# Fitting a nanobody to an acidic face of a minor tail protein

This site on a minor tail protein scatters carboxylates among tyrosines and aliphatic side chains. The problem is to cover the greasy patches without stripping water from charged groups and leaving them unpartnered. All structures and binding verdicts here are computed, and none has been tested experimentally.

Target: MSTVYLILNETTFIGTDQVTTEPVEVYDNLQGAMDWIHDLAQDNDVLVEDDANSVYIPPAEGIETDEYYIIEMELKS

Starting nanobody: QVQLQESGGGLVQAGGSLRLSCAASGITSSGGQMAWYRQTPGKQRERIAIIFPGDDTSYVDSVKGRFTISRDDAKNTMYLQMNSLIPEDTAVYYCNLKRNANLQREEFWGRGTQVTVSS

Predicted structure:
């Protein structure tokens, strides 16, 4: 029926194979999700990856790194 | 079809060097996160080096200063330069690509290449 846009945070740990993924925000429109991602990028002085709508925040001390990205999902009724 | 193909592994004496390559086909790797993992039998696979969009890098402490991850966007290829090798570096090395495309998350793995460091 309708499309929703989730912002996920994926945390990648160096020295293991572990990854965690957590939901952060959900929007009923893509522009809202894109605005959130761009605000995050600005707050962290990083660029948004143009064709991925994602932001990488590399680790300051080398333990873990974060990526925030948008996925679309169908909201079923 | 997306494929990652590792090359450059083999047998080397301690103190030696190897350069691993990971060639991507069917996908442009420059917009994603790429990483090298390694695994020894009976142990969990570990991520040892990451290169991000914009070419920032991160390394596990055990390889810092000895290994260098890099990529050549023109050749769609990632590298791992491995210097000052020790027997503990013996493992199967895998390349990995993650990216977000078309509002979906994608991850790809290579088949692995054996590195064996003899004393």
């Amino acid at each position: 029926m309708s499309t929703v846009y989730l912002i996920l945070n994926e945390t990648t740990f160096i020295g293991t194979d572990q990854v965690t993924t957590e939901p952060v925000e959900v929007y009923d429109n893509l522009q809202g999700a894109m605005d959130w991602i761009h605000d995050l990028a600005q707050d962290n002085d990083v660029l948004v990856e143009d064709d991925a709508n994602s932001v990488y925040i590399p680790p300051a001390e080398g333990i873990e790194t974060d990526e925030y990205y948008i996925i679309e999902m169908e909201l079923k009724s | 079809q997306v494929q990652l193909q590792e090359s450059g592994g083999g047998l080397v004496q301690a103190g030696g060097s190897l350069r691993l390559s990971c060639a991507a086909s069917g996908i442009t790797s420059s917009g994603g996160q790429m990483a090298w993992y390694r695994q020894t039998p009976g142990k969990q696979r570990e991520r040892i080096a990451i290169i991000f969009p914009g070419d920032d890098t991160s390394y596990v402490d055990s390889v810092k200063g000895r290994f260098t991850i890099s990529r050549d966007d023109a050749k769609n290829t990632m590298y791992l330069q491995m210097n000052s090798l020790i027997p503990e570096d013996t493992a199967v090395y895998y390349c990995n690509l993650k990216r977000n495309a078309n509002l979906q998350r994608e991850e790809f793995w290579g088949r692995g290449t054996q590195v064996t460091v003899s004393s």

Numbering runs sequentially along each chain. Each trial makes substitutions in the binder and is compared with the baseline, the best design so far.

## Trial 1: phenylalanine 52 to alanine, proline 53 to phenylalanine, aspartate 56 to leucine, arginine 105 to tyrosine

In CDR2, Phe52 rests against target Tyr56 and Thr65, Pro53 against Glu49 and Tyr56, and Asp56 grazes Pro58. In CDR3, Arg105 forms salt bridges to target Glu10 and Glu67 and lies against Tyr69.

Binding-wise, the variant is predicted to be severely impaired. No reliable pose emerges. Tyrosine cannot replace the salt bridges, but any of the substitutions could contribute.

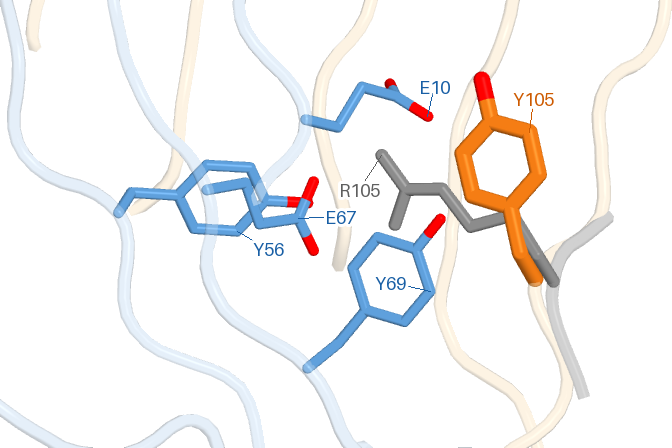
Arginine 105 to tyrosine, overlaid on the baseline pose near target Glu10, Glu67 and Tyr69, with the old side chain gray, the new one orange and the target blue. Dashes in these pictures mark polar contacts in a single prediction; the discussion ignores those that don't recur across predictions.

## Trial 2: isoleucine 50 to valine, arginine 105 to glycine

Ile50 in CDR2 contacts target Ile14, while Arg105 pairs with the two target glutamates.

The takeaway: predicted binding deteriorates sharply. The binder's placement becomes uncertain. Valine only trims a methyl group, so deleting the cationic side chain is the likelier cause.

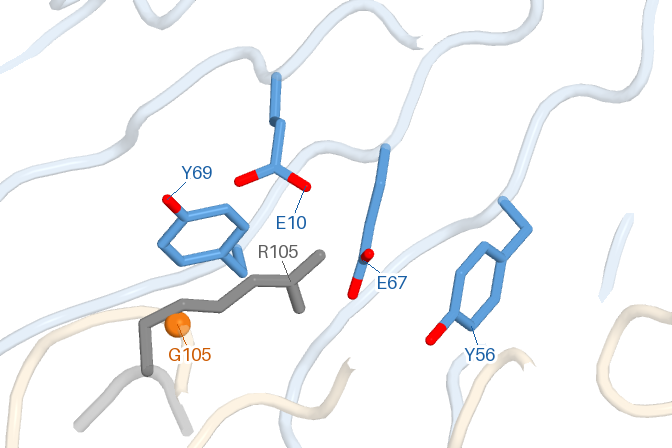
Arginine 105 to glycine, overlaid on the baseline pose near target Glu10, Glu67 and Tyr69.

## Trial 3: glycine 31 to alanine, isoleucine 50 to leucine, tyrosine 59 to phenylalanine, asparagine 100 to aspartate

Gly31 in CDR1 has no lasting contact. Ile50 meets target Ile14, which Tyr59 only brushes. Asn100 in CDR3 hydrogen-bonds to the target backbone at Ala52 and Ile70 and touches Tyr69.

The computed verdict is a greatly impaired binder, with no dependable pose. Aspartate is a plausible culprit, since it lacks asparagine's donor group and brings negative charge to an acidic surface.

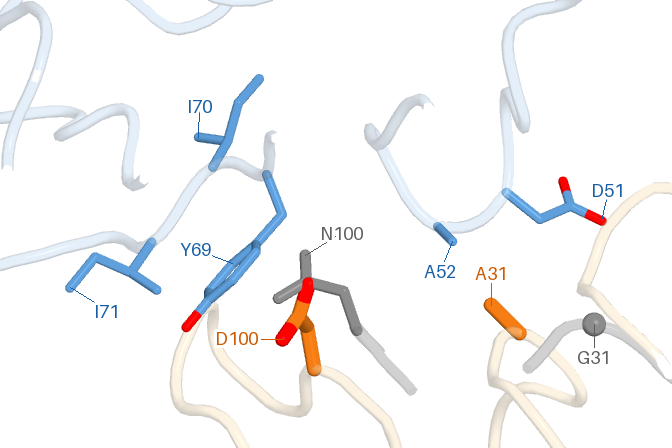
Asparagine 100 to aspartate and glycine 31 to alanine, with target Asp51, Ala52, Tyr69 and Ile70.

## Trial 4: glycine 32 to glutamate, glutamine 33 to phenylalanine, phenylalanine 52 to tryptophan, arginine 105 to tyrosine

Gly32, Gln33 and Phe52 gather around target Tyr56, with Gln33 making a backbone hydrogen bond to it. Arg105 holds its salt bridges.

This variant is predicted to bind far less tightly than the baseline. It finds no trustworthy pose. Crowding around target Tyr56 and a more negative charge could both be responsible.

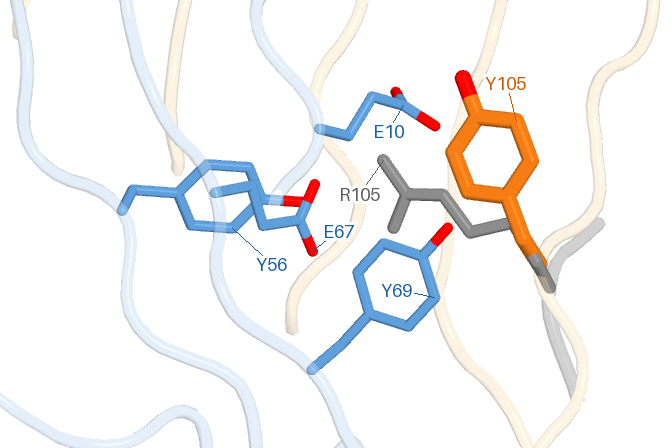
Arginine 105 to tyrosine, overlaid on the baseline pose beside target Glu10, Tyr56, Glu67 and Tyr69.

## Trial 5: isoleucine 50 to leucine, aspartate 56 to serine, leucine 103 to alanine, arginine 105 to glutamine

Ile50 touches target Ile14, Asp56 skims Pro58, and Arg105 bridges Glu10 and Glu67. Leu103 in CDR3 nestles among target Tyr5, Leu30, Ile70, Ile71 and Glu72.

With these substitutions, we expect much looser binding. The pose is unresolved, perhaps because alanine underfills the hydrophobic patch while glutamine removes the charge pairing.

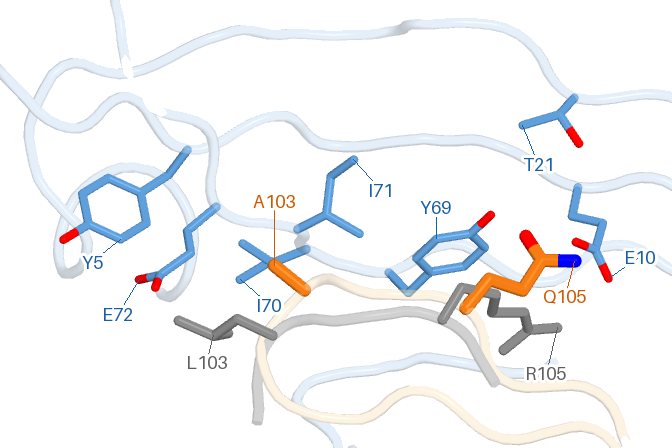
Leucine 103 to alanine and arginine 105 to glutamine, overlaid on the baseline pose near target Tyr5, Glu10, Tyr69 and Ile70.

## Trial 6: proline 53 to isoleucine

Pro53 sits against target Glu49 and Tyr56.

Under this substitution, the modelled interface becomes much weaker. This one change is enough to leave the pose uncertain. Proline's compact, rigid ring probably shapes CDR2, which would also fit the result with phenylalanine in trial 1.

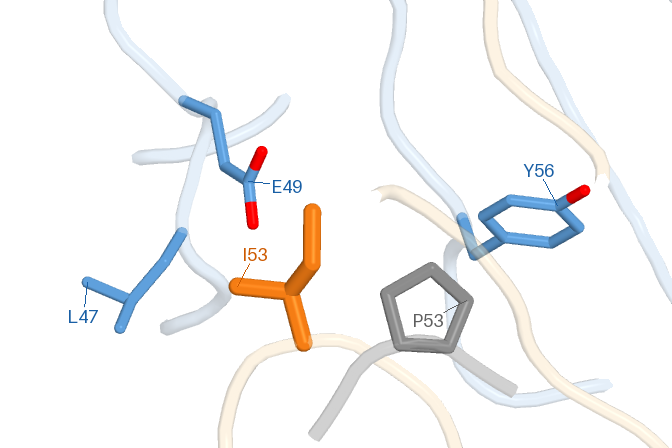
Proline 53 to isoleucine, with target Leu47, Glu49 and Tyr56.

## Trial 7: glycine 31 to histidine, isoleucine 50 to tyrosine

Gly31 has no steady partner, and Ile50 lies against target Ile14.

For predicted binding, this variant is impaired. His31 finds no partner either, and Tyr50 meets target Glu64 and Thr65 instead of Ile14. Framework Tyr37 and Gln44 release target Asp17. The bulky ring may fit poorly, though its effect is not isolated.

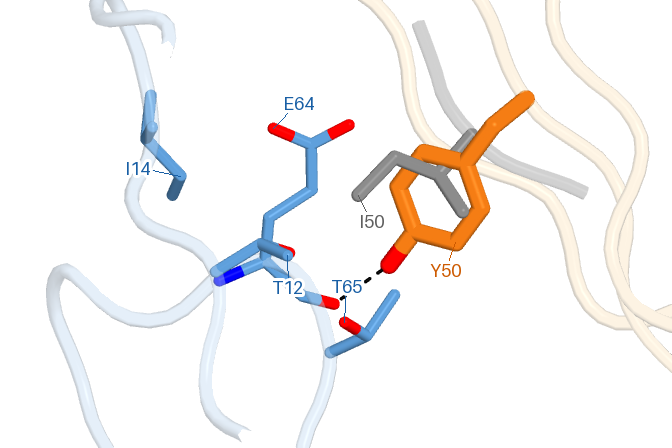
Isoleucine 50 to tyrosine, with target Ile14, Glu64 and Thr65.

## Trial 8: asparagine 100 to alanine, arginine 105 to lysine

Both residues flank target Tyr69, Asn100 bonding to target backbone and Arg105 to the glutamates.

The takeaway here is that computed binding deteriorates. The pose shifts. Lys105 keeps both salt bridges, while Ala100 retains the tyrosine contact but loses its hydrogen bonds. That loss is the likelier cause, although lysine may share responsibility.

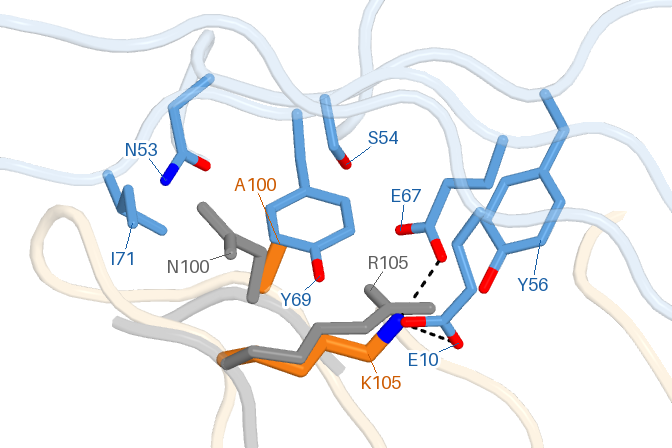
Asparagine 100 to alanine and arginine 105 to lysine, with target Glu10, Asn53, Glu67 and Tyr69.

## Trial 9: serine 58 to alanine

Ser58 in CDR2 only grazes target Ile14.

The predicted verdict is an equivalent binder. Alanine makes the same glancing contact, suggesting that the hydroxyl contributes little. The baseline stays.

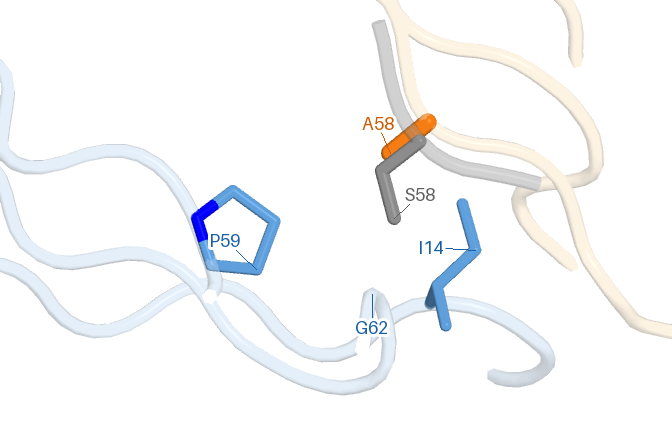
Serine 58 to alanine, with target Ile14, Pro59 and Gly62.

## Trial 10: leucine 103 to phenylalanine

Leu103 covers the target's hydrophobic patch and shares a backbone hydrogen bond with its Glu72.

This variant is expected to bind about as tightly as the baseline. Phenylalanine keeps that bond and most neighbors, trading target Tyr5 for Asn53. Either large hydrophobe apparently serves, and leucine stays.

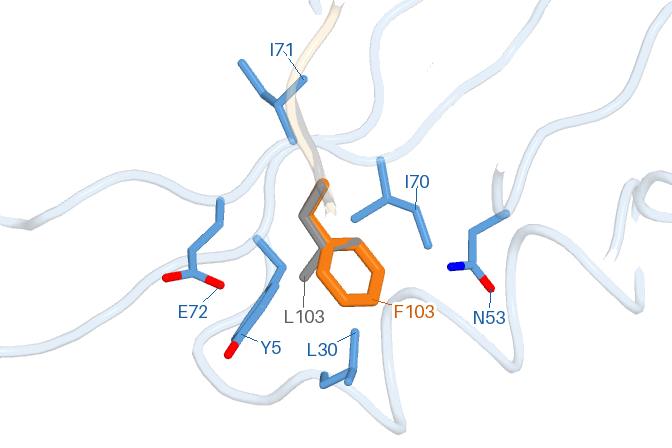
Leucine 103 to phenylalanine, with target Tyr5, Leu30, Asn53, Ile70 and Glu72.

## Trial 11: serine 29 to isoleucine, glutamine 33 to isoleucine, glycine 54 to arginine, serine 58 to aspartate

Ser29 and Gly54 have no lasting contacts. Gln33 engages target Tyr56, and Ser58 brushes Ile14.

Introducing these substitutions gives far looser predicted binding. No credible pose remains to explain it. Branched isoleucine at 33 and an added carboxylate at 58 are both suspects.

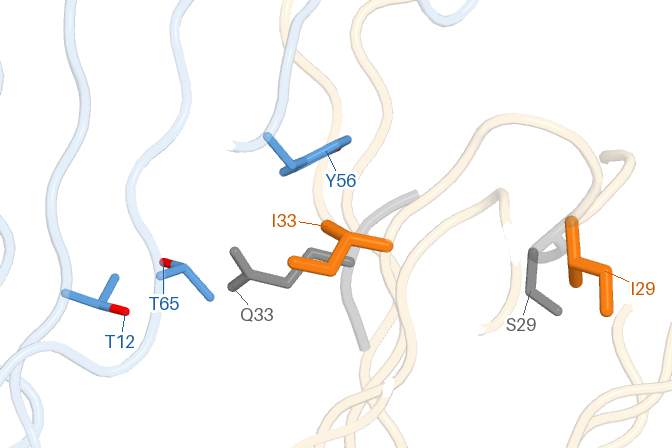
Glutamine 33 to isoleucine and serine 29 to isoleucine, with target Thr12, Tyr56 and Thr65.

## Trial 12: glycine 31 to phenylalanine, serine 58 to proline, lysine 98 to proline, arginine 105 to glutamine

Gly31 is unengaged and Ser58 nearly so. Lys98 in CDR3 joins Arg105 in pairing with target Glu10.

The computed interface becomes far weaker, and the binder cannot be placed reliably. Both cations facing Glu10 are gone, and the prolines may also distort the backbone.

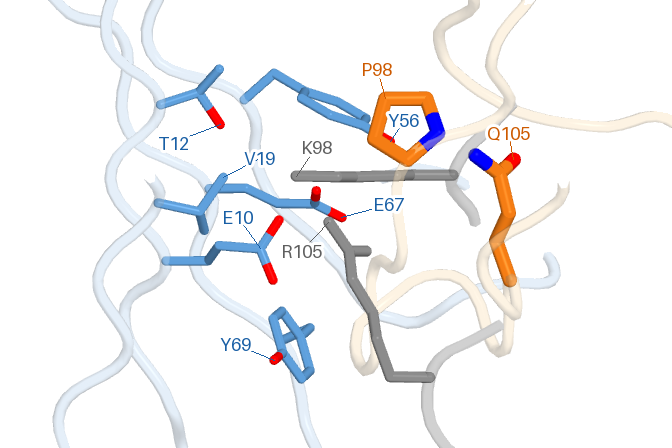
Arginine 105 to glutamine and lysine 98 to proline, overlaid on the baseline pose near target Glu10, Glu67 and Tyr69.

## Trial 13: serine 30 to glycine, phenylalanine 52 to valine, glycine 54 to threonine, serine 58 to alanine

Ser30 and Gly54 lack steady partners, Phe52 contacts target Tyr56 and Thr65, and Ser58 skims Ile14.

Binding-wise, the variant is predicted to be improved, and all four substitutions enter the baseline. Val52 keeps both contacts, Gly30 brushes target Asp50, and Thr54 brushes Val46 and Tyr56. Ala58 meets target Glu64, which also gains a salt bridge from framework Arg47.

The smaller valine may let the binder settle differently, but no substitution earns sole credit, and Ala58 alone is neutral. Tyr37 and Gln44 release target Asp17, as in trial 7, so those contacts seem dispensable.

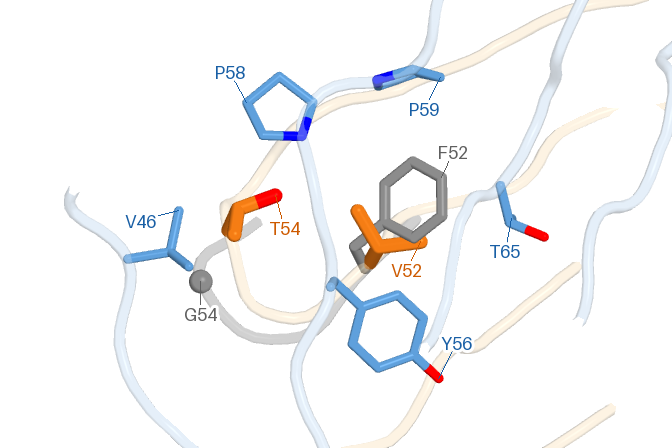
Phenylalanine 52 to valine and glycine 54 to threonine, with target Val46, Tyr56, Pro58 and Thr65.

## Trial 14: isoleucine 50 to serine

In the new baseline, Ile50 lies against target Glu64 and Thr65.

The takeaway: predicted binding improves, and serine is carried forward. Ser50 hydrogen-bonds to target Glu64, while Thr54 settles against Tyr56. A small hydroxyl probably suits the carboxylate better than hydrocarbon does. Tyrosine also offers a hydroxyl, but on a much larger frame.

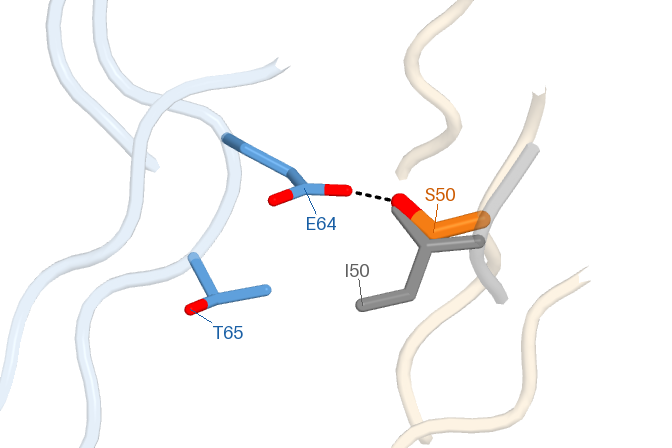
Isoleucine 50 to serine, with target Glu64 and Thr65.

## Trial 15: glycine 30 to serine, glutamine 33 to isoleucine, threonine 54 to arginine, alanine 101 to leucine

Gly30 has no steady contact. Gln33 now hydrogen-bonds to target Glu64 as well as Tyr56, and touches Thr65. Thr54 rests on target Tyr56, while Ala101 grazes Asp51 and Ala52.

The modelled verdict is a severely impaired binder. Ile33 touches target Tyr56 and Thr65 but loses the hydrogen bonds. Ser30 and Leu101 add little. Arg54 gains a salt bridge to target Glu49, yet binder contacts with Ile14 and Pro59 disappear. The new charge pair apparently cannot offset a poorer fit.

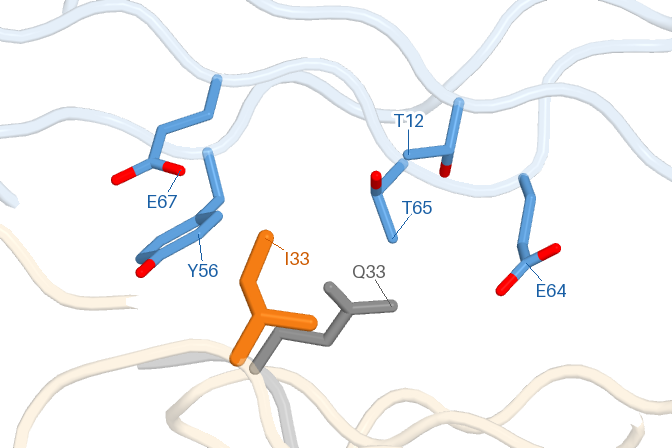
Glutamine 33 to isoleucine, with target Tyr56, Glu64 and Thr65.

## Trial 16: glycine 32 to lysine

Gly32 lightly touches target Tyr56.

This variant is predicted to bind less tightly than the baseline. Lysine finds no acidic partner, and binder Thr54, Asp56 and Ala58 lose contacts. With glutamate also appearing in an impaired variant, this position may need glycine's small size or flexibility.

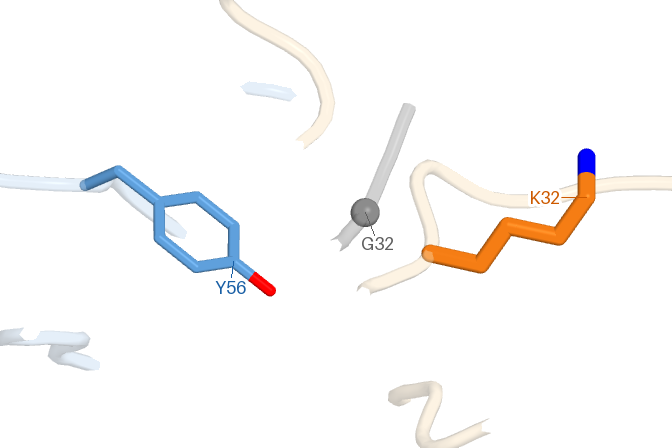
Glycine 32 to lysine, beside target Tyr56.

## Trial 17: glycine 30 to serine, arginine 99 to glutamine

Neither Gly30 nor Arg99 in CDR3 steadily contacts the target.

With this pair, we expect looser binding. Neither replacement makes contact, while framework Arg47 loses its hydrogen bond to target Phe13 and Val60 leaves Ile14. Direct contacts do not explain the result, though loop shape or reduced positive charge might.

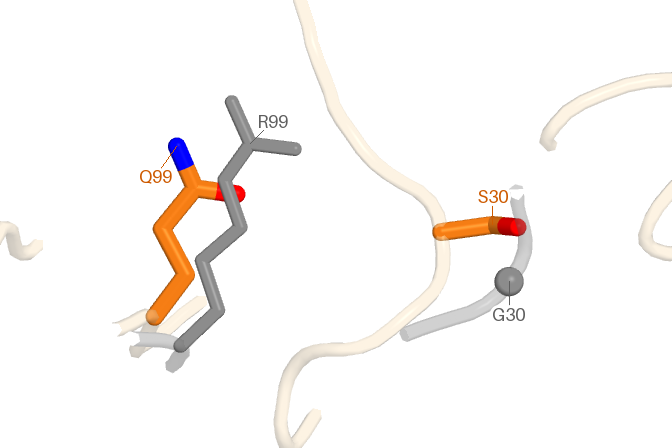
Glycine 30 to serine and arginine 99 to glutamine, with no target residue close enough to draw.

## Trial 18: glycine 31 to arginine, glutamine 33 to arginine

Gly31 now skims target Glu49. Gln33 bonds to target Tyr56 and Glu64 and touches Thr65.

Under these substitutions, the predicted interface becomes stronger, and both are kept. Arg31 forms a salt bridge with target Glu49. Arg33 retains the Tyr56 backbone bond and Thr65 contact but gives up Glu64. Binder Lys98 regains target Glu10, and Thr54 reaches Pro58. The new charge pair plausibly helps, although the arginines are not tried separately.

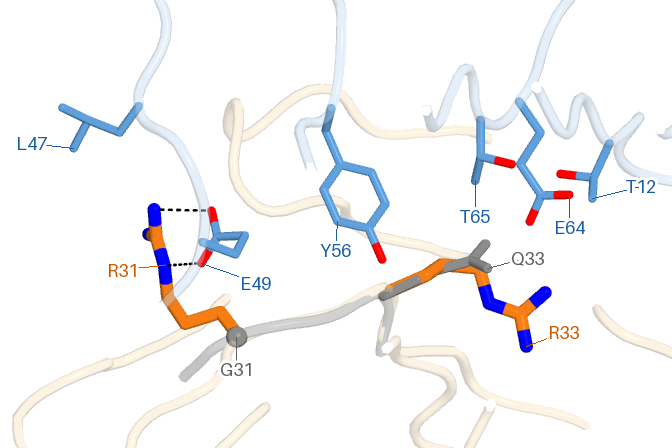
Glutamine 33 to arginine and glycine 31 to arginine, with target Glu49, Tyr56, Glu64 and Thr65.

## The resulting design

The best design combines trials 13, 14 and 18. It has a confidently modelled interface and is predicted to bind far better than the start.

Final nanobody: QVQLQESGGGLVQAGGSLRLSCAASGITSGRGRMAWYRQTPGKQRERIASIVPTDDTAYVDSVKGRFTISRDDAKNTMYLQMNSLIPEDTAVYYCNLKRNANLQREEFWGRGTQVTVSS

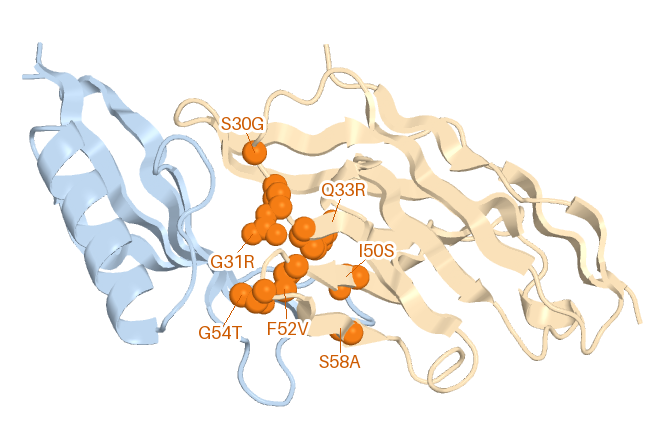
The final complex, with the target pale blue, the binder pale orange and side chains that differ from the start as orange spheres.

## What the target wants

The predictions favor cations placed within reach of target carboxylates: binder Lys98 at Glu10, Arg105 at Glu10 and Glu67, Arg47 at Glu64, and Arg31 at Glu49. They also favor a small hydrogen-bond donor at binder position 50, asparagine at 100 for the target backbone, and leucine or phenylalanine at 103 for the patch around target Leu30 and Ile70. Around target Tyr56, they favor compact Val52, Pro53 and Thr54, with a long polar side chain at 33.

They argue most directly against replacing binder Pro53 or Gly32. Combined substitutions also caution against neutralizing position 105, putting hydrophobes at 33 and adding acidic residues. Positive charge appears to help chiefly where it meets a partner without disturbing the surrounding fit.